# Mutations in an antibody Fv designed against a heavy-metal-associated domain

The starting design is an antibody Fv modelled against a heavy-metal-associated domain-containing protein from Pseudomonadota. All structures and binding effects here are computed rather than measured.

Target: MQTVTLKVDGMKCGGCAANVEKQLNAENGIGHVSASHTEKSVIVSYDPEVTSLANIIETIEDAGFDVLLIGDYDQLAS

Starting design: VH: QVQLQESGPGLVKPSETLSLTCTVSGFSVSSYNMHWVRQAPGKGLEWLGVIFYTGDAMYNTPFTSRLTISVDTSKNQFSLKLSSVTAADTAVYYCARLTDEAFAHWGQGTLVTVSS VL: EIVLTQSPDFQSVTPKEKVTITCRASQSVDSYLHWYQQKPDQSPKLLIKHATTLESGIPSRFSGSGSGTDFTLTINSLEAEDAATYYCQQSKRKRLTFGQGTKLEIK

Modelled complex:
Amino acid sequence: MQTVTLKVDGMKCGGCAANVEKQLNAENGIGHVSASHTEKSVIVSYDPEVTSLANIIETIEDAGFDVLLIGDYDQLAS
Amino acid sequence: QVQLQESGPGLVKPSETLSLTCTVSGFSVSSYNMHWVRQAPGKGLEWLGVIFYTGDAMYNTPFTSRLTISVDTSKNQFSLKLSSVTAADTAVYYCARLTDEAFAHWGQGTLVTVSS
Amino acid sequence: EIVLTQSPDFQSVTPKEKVTITCRASQSVDSYLHWYQQKPDQSPKLLIKHATTLESGIPSRFSGSGSGTDFTLTINSLEAEDAATYYCQQSKRKRLTFGQGTKLEIK
Repeated sequence: MQTVTLKVDGMKCGGCAANVEKQLNAENGIGHVSASHTEKSVIVSYDPEVTSLANIIETIEDAGFDVLLIGDYDQLAS
Repeated sequence: QVQLQESGPGLVKPSETLSLTCTVSGFSVSSYNMHWVRQAPGKGLEWLGVIFYTGDAMYNTPFTSRLTISVDTSKNQFSLKLSSVTAADTAVYYCARLTDEAFAHWGQGTLVTVSS
Repeated sequence: EIVLTQSPDFQSVTPKEKVTITCRASQSVDSYLHWYQQKPDQSPKLLIKHATTLESGIPSRFSGSGSGTDFTLTINSLEAEDAATYYCQQSKRKRLTFGQGTKLEIK
């Protein structure tokens, strides 16, 4: 399993975050999913032999939300 | 100082693999998503792909079968390999990093020519 | 795929003039639209992020406006050093795309 944190915009409330979790959990090869509208993040574990990061991003975009390919959400020690 | 520096061969034969390395300083590759962008001579900019701080990569659609981006955290480097190159792959290759969703940091670029 | 179409492709300009470059997106990118300057044999330089926010160290003669599909980069009093190619770029969708570029030359 691989784990990624994605920055996701457009989730306005907990219901939007729950919808993202529901859509991702319906896909093959998905493990843990945690979406947070307040953090604008989706943390997802997946099996790279079954699915891909591109498919995960497409699922989120198809649900109506924007995946930002940015770095600044990364945890720098500071 | 945040700095990015591309390195690798400037000439690659058709059908071979183009291989480049970006060495970064002023930050850790394990803390940022890192990007490759290229520019054919006299043409515009083309996004190639990204490697996430986790080591997961995603590639622009035309390159999914030929492109590999990888990271070496011990050397603070990330790399590009593009297989089965043709003259259409002749370009200046840039490594880059986002800040606030925009490419605030670029390497100097390195020209790779694909020629017999 | 989001296509960004810039206008004009090329413009010959006089110093001290106000210059306007447009970028139109094939679908809404909200404010996830950024502008870059590129001089010959140099890497791109970020000018404007999020449509309107001037990057630190960029002269105030540069400004950006717009949201959704229609965006504008303005140079309010052109300097000779502003001769360059300018690109817009969207970051709303995973396949990041750039406009085709606008080249400014000094008359």

Numbering is sequential along each chain, not by an antibody scheme. Binder residues are labelled VH or VL; unlabelled residues are the target's.

VH Trp47, Phe52, Met58 and Leu98 surround the target's Leu69, together with VL Leu96. Alongside, CDR-L3 meets an acidic surface, pairing VL Lys92 with Asp66, and VL Arg93 and VL Lys94 with Glu61. Each round mutates the template, the best design so far.

## Round 1: VH p.Asp56Leu/p.Thr99Gly

VH Asp56 in CDR-H2 hydrogen-bonds to Tyr46; VH Thr99 in CDR-H3 has no lasting contact. The pair is predicted to be affinity-reducing and is dropped. The variant cannot be placed reliably, though a lost hydrogen bond or a more flexible loop could contribute.

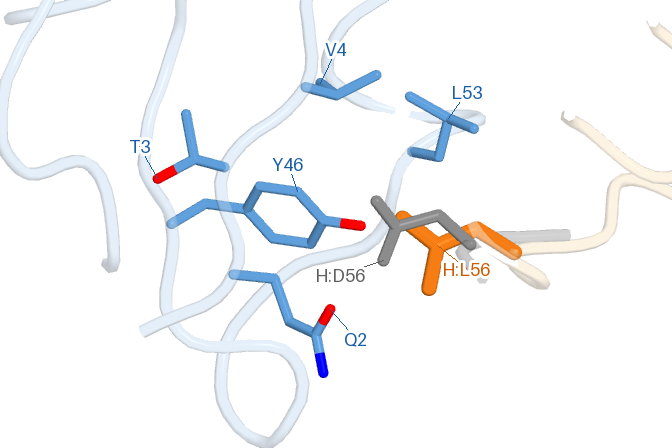
VH p.Asp56Leu, with the old side chain gray, the new one orange and target residues, including Tyr46 and Leu53, blue. These views use one predicted model apiece and draw its polar contacts as dashes; a bond that most other predictions lack is treated as absent in the text.

## Round 2: VH p.Phe52Arg/p.Leu98Ile and VL p.Arg93His

VH Phe52 rests against Leu6, Leu53 and Leu69, VH Leu98 touches Leu69 and Ile70, and VL Arg93 salt-bridges Glu61. All told, the variant is predicted to bind far more weakly, and the template stands. Its pose is uncertain. Placing a charge among leucines and weakening a salt bridge are both plausible costs.

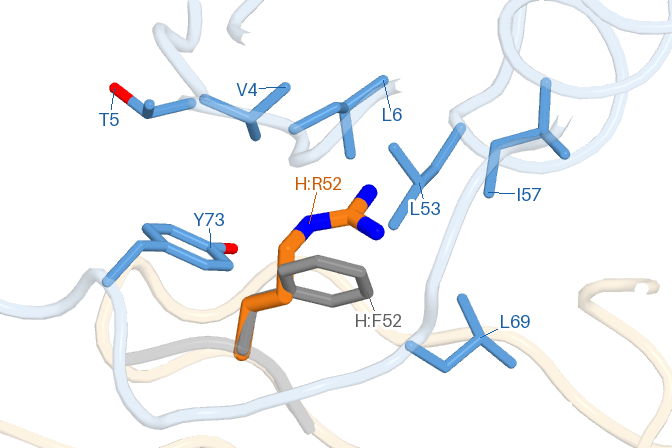
VH p.Phe52Arg, overlaid on the earlier pose, with Leu6, Leu53 and Leu69.

## Round 3: VH p.Asp56Lys and VL p.Lys94Asn

VH Asp56 bonds to Tyr46, while VL Lys94 touches Ile57 and holds Glu61 through both backbone and charge. The variant's computed affinity appears far lower than the template's, and it is discarded. No dependable structure emerges, and the VH charge reversal cannot be separated from the VL charge loss.

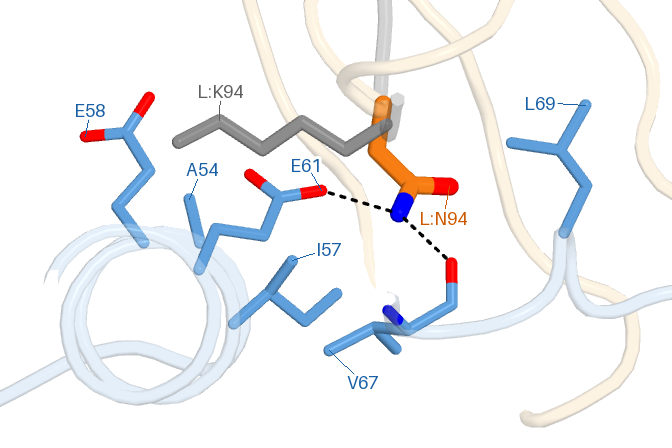
VL p.Lys94Asn with Ile57, Glu61 and Val67.

## Round 4: VH p.Leu98Glu

VH Leu98 in CDR-H3 lies against Leu69 and Ile70. After this mutation, the binder is predicted to hold the target far more tightly, and it becomes the template.

The glutamate only grazes those residues, and the pose shifts. VH Asn33 moves its hydrogen bond from the backbone of Ile70 to that of Leu69, and VH Tyr53 settles against both residues. The benefit probably comes from this rearrangement, since the glutamate finds no evident partner.

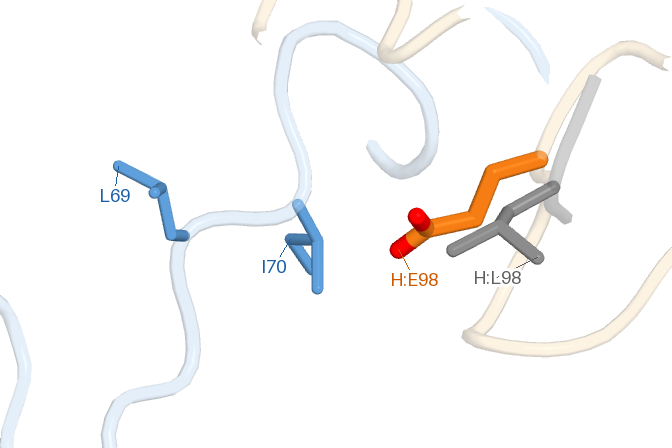
VH p.Leu98Glu with Leu69 and Ile70, the old binder overlaid on the new pose.

## Round 5: VL p.Arg93Asn

VL Arg93 now forms salt bridges with Glu61 and Asp62 on the target's helix. The mutation is predicted to be strongly affinity-reducing and is not kept. Asparagine still touches Glu61 but bridges to neither acid, which suggests that positive charge matters more here than contact alone.

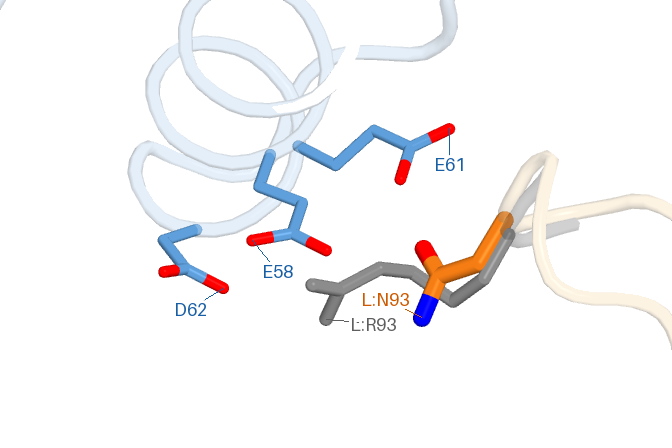
VL p.Arg93Asn with Glu58, Glu61 and Asp62.

## Round 6: VH p.Glu101Gln and VL p.Lys94Gly

VH Glu101 in CDR-H3 brushes Leu68 and Ile70. VL Lys94 touches Ile57 and hydrogen-bonds to Glu61 and the backbone of Val67 and Leu68. Overall, the variant is expected to bind far more weakly and is rejected. Its contacts are unresolved, but removing the well-connected lysine side chain seems the likelier cause.

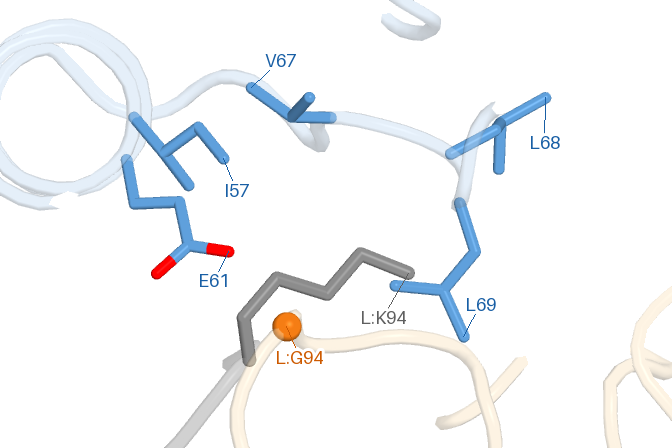
VL p.Lys94Gly with Ile57, Glu61, Val67 and Leu68.

## Round 7: VH p.Ser31Lys/p.Asp56Glu and VL p.Tyr32Lys

VH Ser31 in CDR-H1 shares a backbone hydrogen bond with Asp72, VH Asp56 touches Leu53, and VL Tyr32 in CDR-L1 hydrogen-bonds to Asp66. The variant's modelled affinity appears higher than the template's, and all three mutations carry forward.

VH Lys31 keeps the backbone bond and also leans on Asp72. The longer VH Glu56 reaches Tyr46 for a hydrogen bond while staying against Leu53, and VL Lys32 scarcely meets Asp66. Extra reach and added positive charge near an acidic surface may both help, but no mutation is isolated.

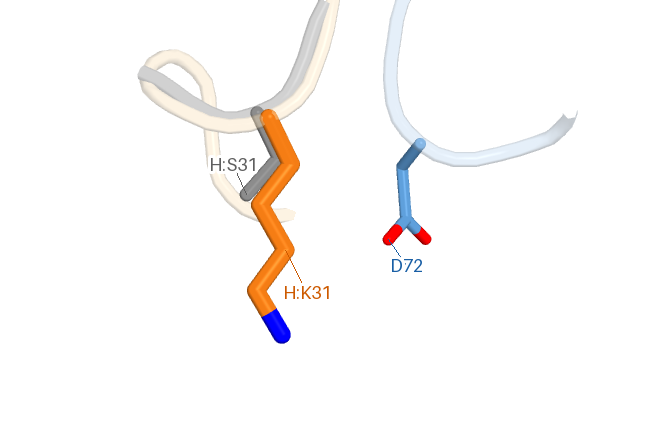
VH p.Ser31Lys with Asp72.

## Round 8: VH p.Thr99Ser

VH Thr99 now rests against Tyr73. With serine, the binder is predicted to hold on about as tightly as the template, which is retained. The Tyr73 contact disappears, as do those between VH Lys31 and Asp72, so these interactions appear dispensable.

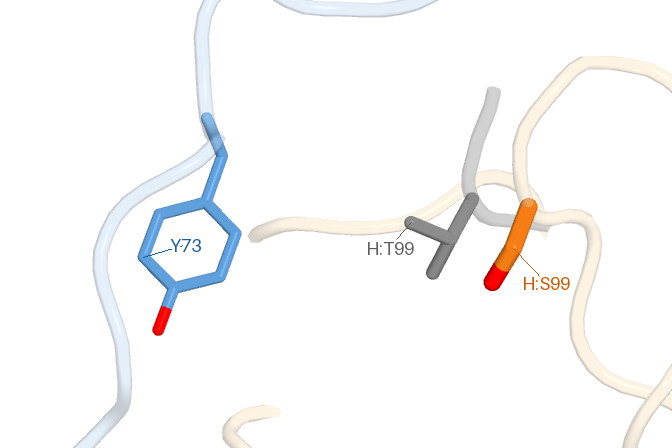
VH p.Thr99Ser with Tyr73.

## Round 9: VH p.Tyr32Lys/p.Thr99Arg and VL p.Asp30Thr

VH Tyr32 touches Asp72, VH Thr99 touches Tyr73, and VL Asp30 sits near the like-charged Asp66. The set is computed to be affinity-reducing and is dropped. VH Lys32 only skims Asp74, the other new residues find no stable partner, and VH Lys31 leaves Asp72. Lost packing may outweigh the relieved repulsion; adding positive charge is apparently not enough.

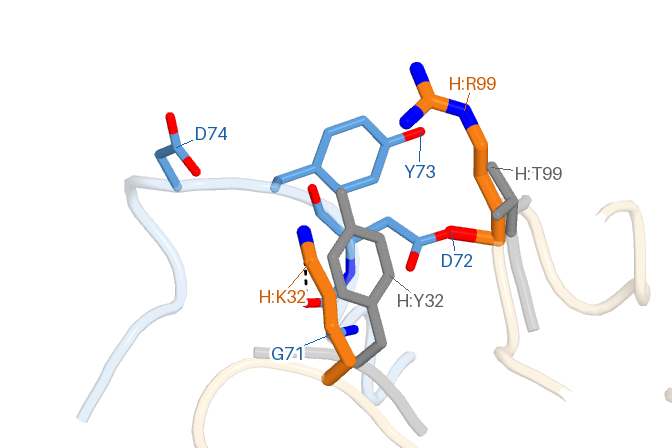
VH p.Tyr32Lys/p.Thr99Arg with Asp72, Tyr73 and Asp74.

## Round 10: VH p.Thr99Glu and VL p.Lys94Gly

VH Thr99 contacts Tyr73, while VL Lys94 touches Ile57 and bonds to Glu61 and the backbone of Leu68 and Leu69. All told, predicted binding is far weaker, and the template stays. VH Glu99 grazes Tyr73 and Gln75, and VL Gly94 retains only its backbone bond to Glu61. Losing the lysine probably matters, although another acid facing this acidic target may also cost.

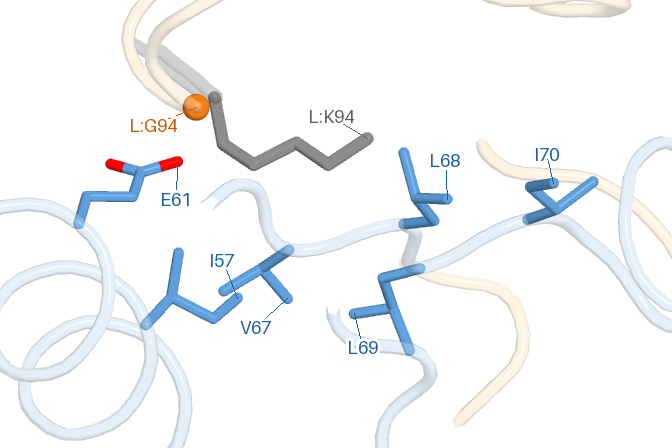
VL p.Lys94Gly with Ile57, Glu61, Leu68 and Leu69.

## Round 11: VH p.Asp100Val and VL p.Lys94Leu/p.Arg95Tyr

VH Asp100 lightly touches Tyr73, VL Lys94 links Ile57 and Glu61 to the backbone of Leu68 and Leu69, and VL Arg95 salt-bridges Glu58. Computed affinity appears far below the template's, so the variant is discarded. It has no trustworthy pose, but stripping two positive charges from CDR-L3 plausibly spoils its match to the acidic helix.

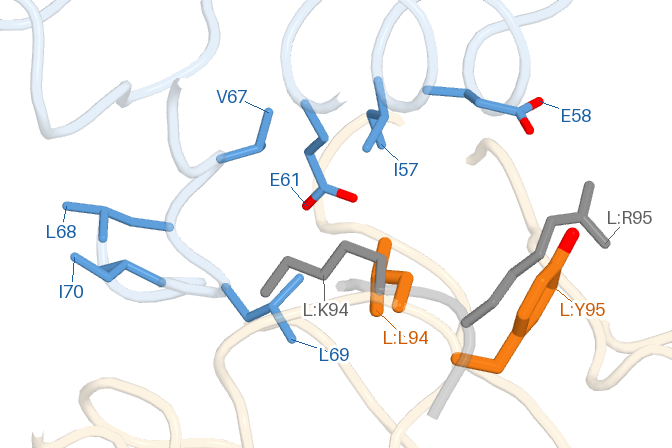
VL p.Lys94Leu/p.Arg95Tyr with Ile57, Glu58 and Glu61.

## Round 12: VH p.Glu98Leu/p.Phe103Leu

Neither VH Glu98 nor VH Phe103, both in CDR-H3, consistently touches the target. After these mutations, the binder is expected to hold on more tightly, and it becomes the template.

The restored VH Leu98 lies against Asp72 instead of its original partners, while VH Leu103 stays out of contact. VH Asn33 trades its bond to the Leu69 backbone for bonds to Ile70 and Gly71, VH Tyr32 gains Gln75, and VH Lys31 releases Asp72. Given round 4, the preference at VH position 98 seems to depend on its surroundings. VH Leu103 might reshape the loop, but its share is unknown.

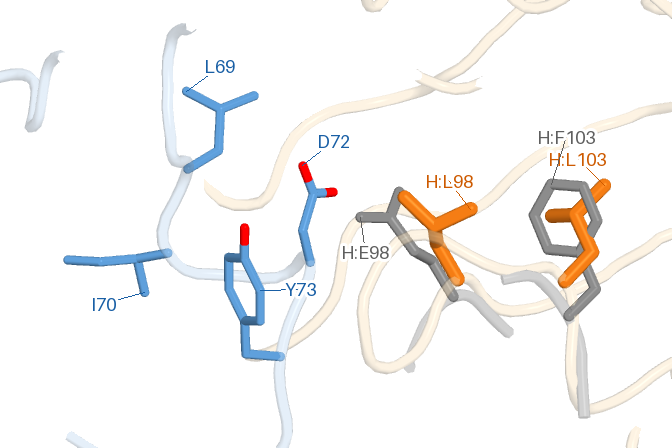
VH p.Glu98Leu/p.Phe103Leu with Leu69, Ile70 and Asp72.

## Round 13: VL p.Lys94Leu

VL Lys94 now lies along Ile57, Val67 and Leu69, hydrogen-bonds to Glu61 and the Val67 backbone, and salt-bridges Asp72. The mutation is predicted to be strongly affinity-reducing and is rejected. Leucine keeps Ile57, Leu69 and the backbone bond to Glu61, but loses Val67 and Asp72, and the pose shifts. It seems to imitate lysine's hydrocarbon stem while offering no substitute for the charged tip.

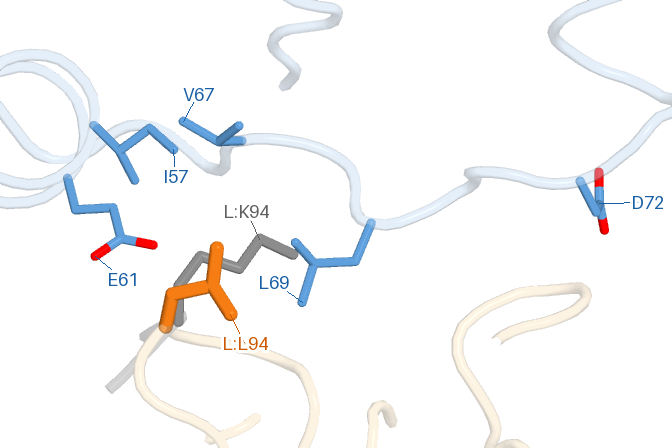
VL p.Lys94Leu with Ile57, Val67, Leu69 and Asp72.

## Round 14: VH p.Tyr53Trp/p.Arg97Thr

VH Tyr53 in CDR-H2 touches Ile70, and VH Arg97 in CDR-H3 salt-bridges Asp74. On balance, the variant is predicted to bind about the same, and the template is unchanged. Tryptophan covers Leu69 and Ile70. Threonine gives up the salt bridge and brushes Leu76, which VH Val2 and VH Phe27 now contact. New packing may offset the lost charge pair.

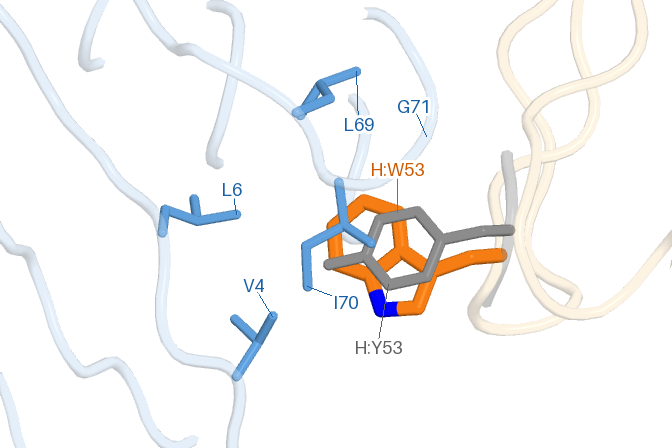
VH p.Tyr53Trp with Leu69 and Ile70.

## Round 15: VH p.Phe52Trp and VL p.Lys94Val

VH Phe52 covers Leu53, Ile57 and Leu69, and VL Lys94 spans from Ile57 and Glu61 to Val67 and Asp72. Modelled affinity appears far lower than the template's, and neither mutation is kept. Tryptophan meets the same partners, whereas valine preserves the packing but loses the Val67 hydrogen bond and Asp72 salt bridge. The resemblance to round 13 implicates the missing lysine, without clearing the tryptophan.

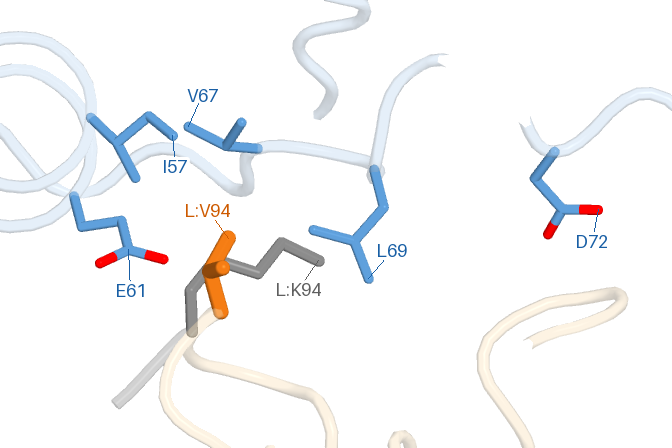
VL p.Lys94Val with Ile57, Val67 and Asp72.

## Round 16: VH p.Tyr32Val and VL p.Asp30Tyr/p.Lys92Arg

VH Tyr32 hydrogen-bonds to Asp74 and touches Gln75. VL Asp30 lies near Asp66, which VL Lys92 salt-bridges. After these mutations, the binder is predicted to hold on far more loosely than the template, which remains. VL Arg92 preserves the bridge and VL Tyr30 rests on Asp66, but VH Val32 loses contact and VH Asn33 releases Gly71. Disruption of CDR-H1 is a plausible cause, though it is not tested alone.

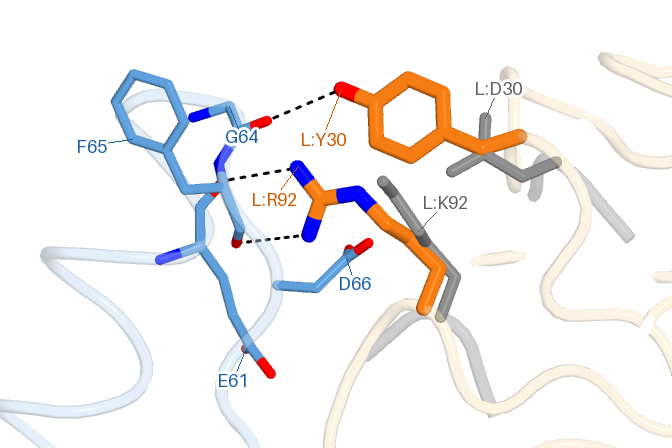
VL p.Asp30Tyr/p.Lys92Arg with Glu61, Phe65 and Asp66.

## Round 17: VL p.Lys94Asn

VL Lys94 touches Ile57, Val67 and Leu69 and makes polar links to Glu61, Val67 and Asp72. The mutation is predicted to be affinity-reducing and is not adopted. Asparagine touches Ile57 and hydrogen-bonds to Glu61 and the Val67 backbone, but Asp72 loses both the salt bridge and its contacts with CDR-H3. Hydrogen bonding may explain why asparagine costs less than leucine, while the charge may help hold Asp72 in place.

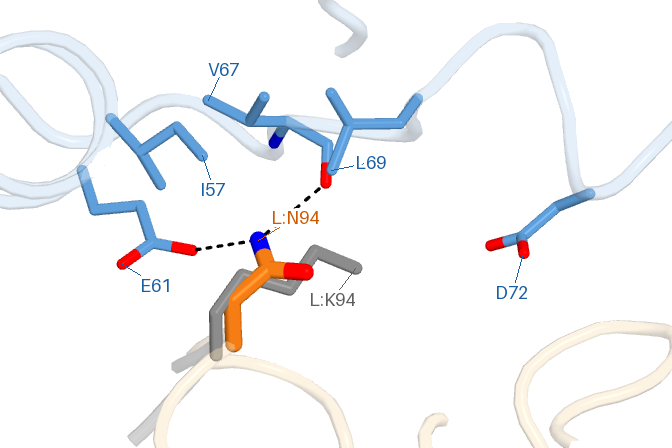
VL p.Lys94Asn with Glu61, Val67 and Asp72.

## Final design: VH p.Ser31Lys/p.Asp56Glu/p.Phe103Leu and VL p.Tyr32Lys

The best design overall comes from round 12: VH: QVQLQESGPGLVKPSETLSLTCTVSGFSVSKYNMHWVRQAPGKGLEWLGVIFYTGEAMYNTPFTSRLTISVDTSKNQFSLKLSSVTAADTAVYYCARLTDEALAHWGQGTLVTVSS VL: EIVLTQSPDFQSVTPKEKVTITCRASQSVDSKLHWYQQKPDQSPKLLIKHATTLESGIPSRFSGSGSGTDFTLTINSLEAEDAATYYCQQSKRKRLTFGQGTKLEIK

Its interface is confidently modelled, and it is predicted to bind far more strongly than the starting design. VH position 98 has returned to leucine.

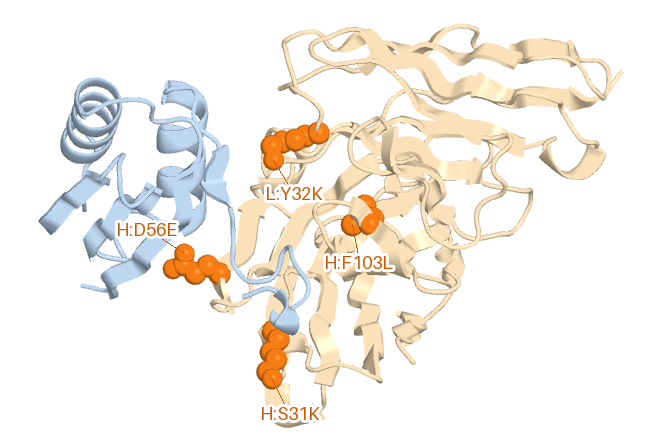
The final complex, with the target pale blue, the binder pale orange and side chains that differ from the start as orange spheres.

## What the predictions favor

The predictions favor a basic CDR-L3 facing Glu58, Glu61, Asp62 and Asp66. Single mutations support VL Arg93, which pairs with the helix acids, and VL Lys94, whose stem lies on hydrophobic residues while its tip reaches Asp72. VL Lys92 and VL Arg95 add salt bridges, although neither is tested alone.

In VH, the favored pattern is an aromatic residue at position 52 over Leu53, Ile57 and Leu69, an acid at 56 that reaches Tyr46, and VH Tyr32 and VH Asn33 hydrogen-bonding along the loop from Ile70 to Asp74. This rests on modelled contacts and combined mutations, so it is less certain. VH position 99 tolerates serine, and the choice at VH 98 appears to depend on context.

The predictions argue against neutral residues at VL 93 or 94, even when they preserve packing. More tentatively, they disfavor a charge in the leucine patch, loss of the ring at VH 32, and positive charges that sacrifice packing without gaining a partner.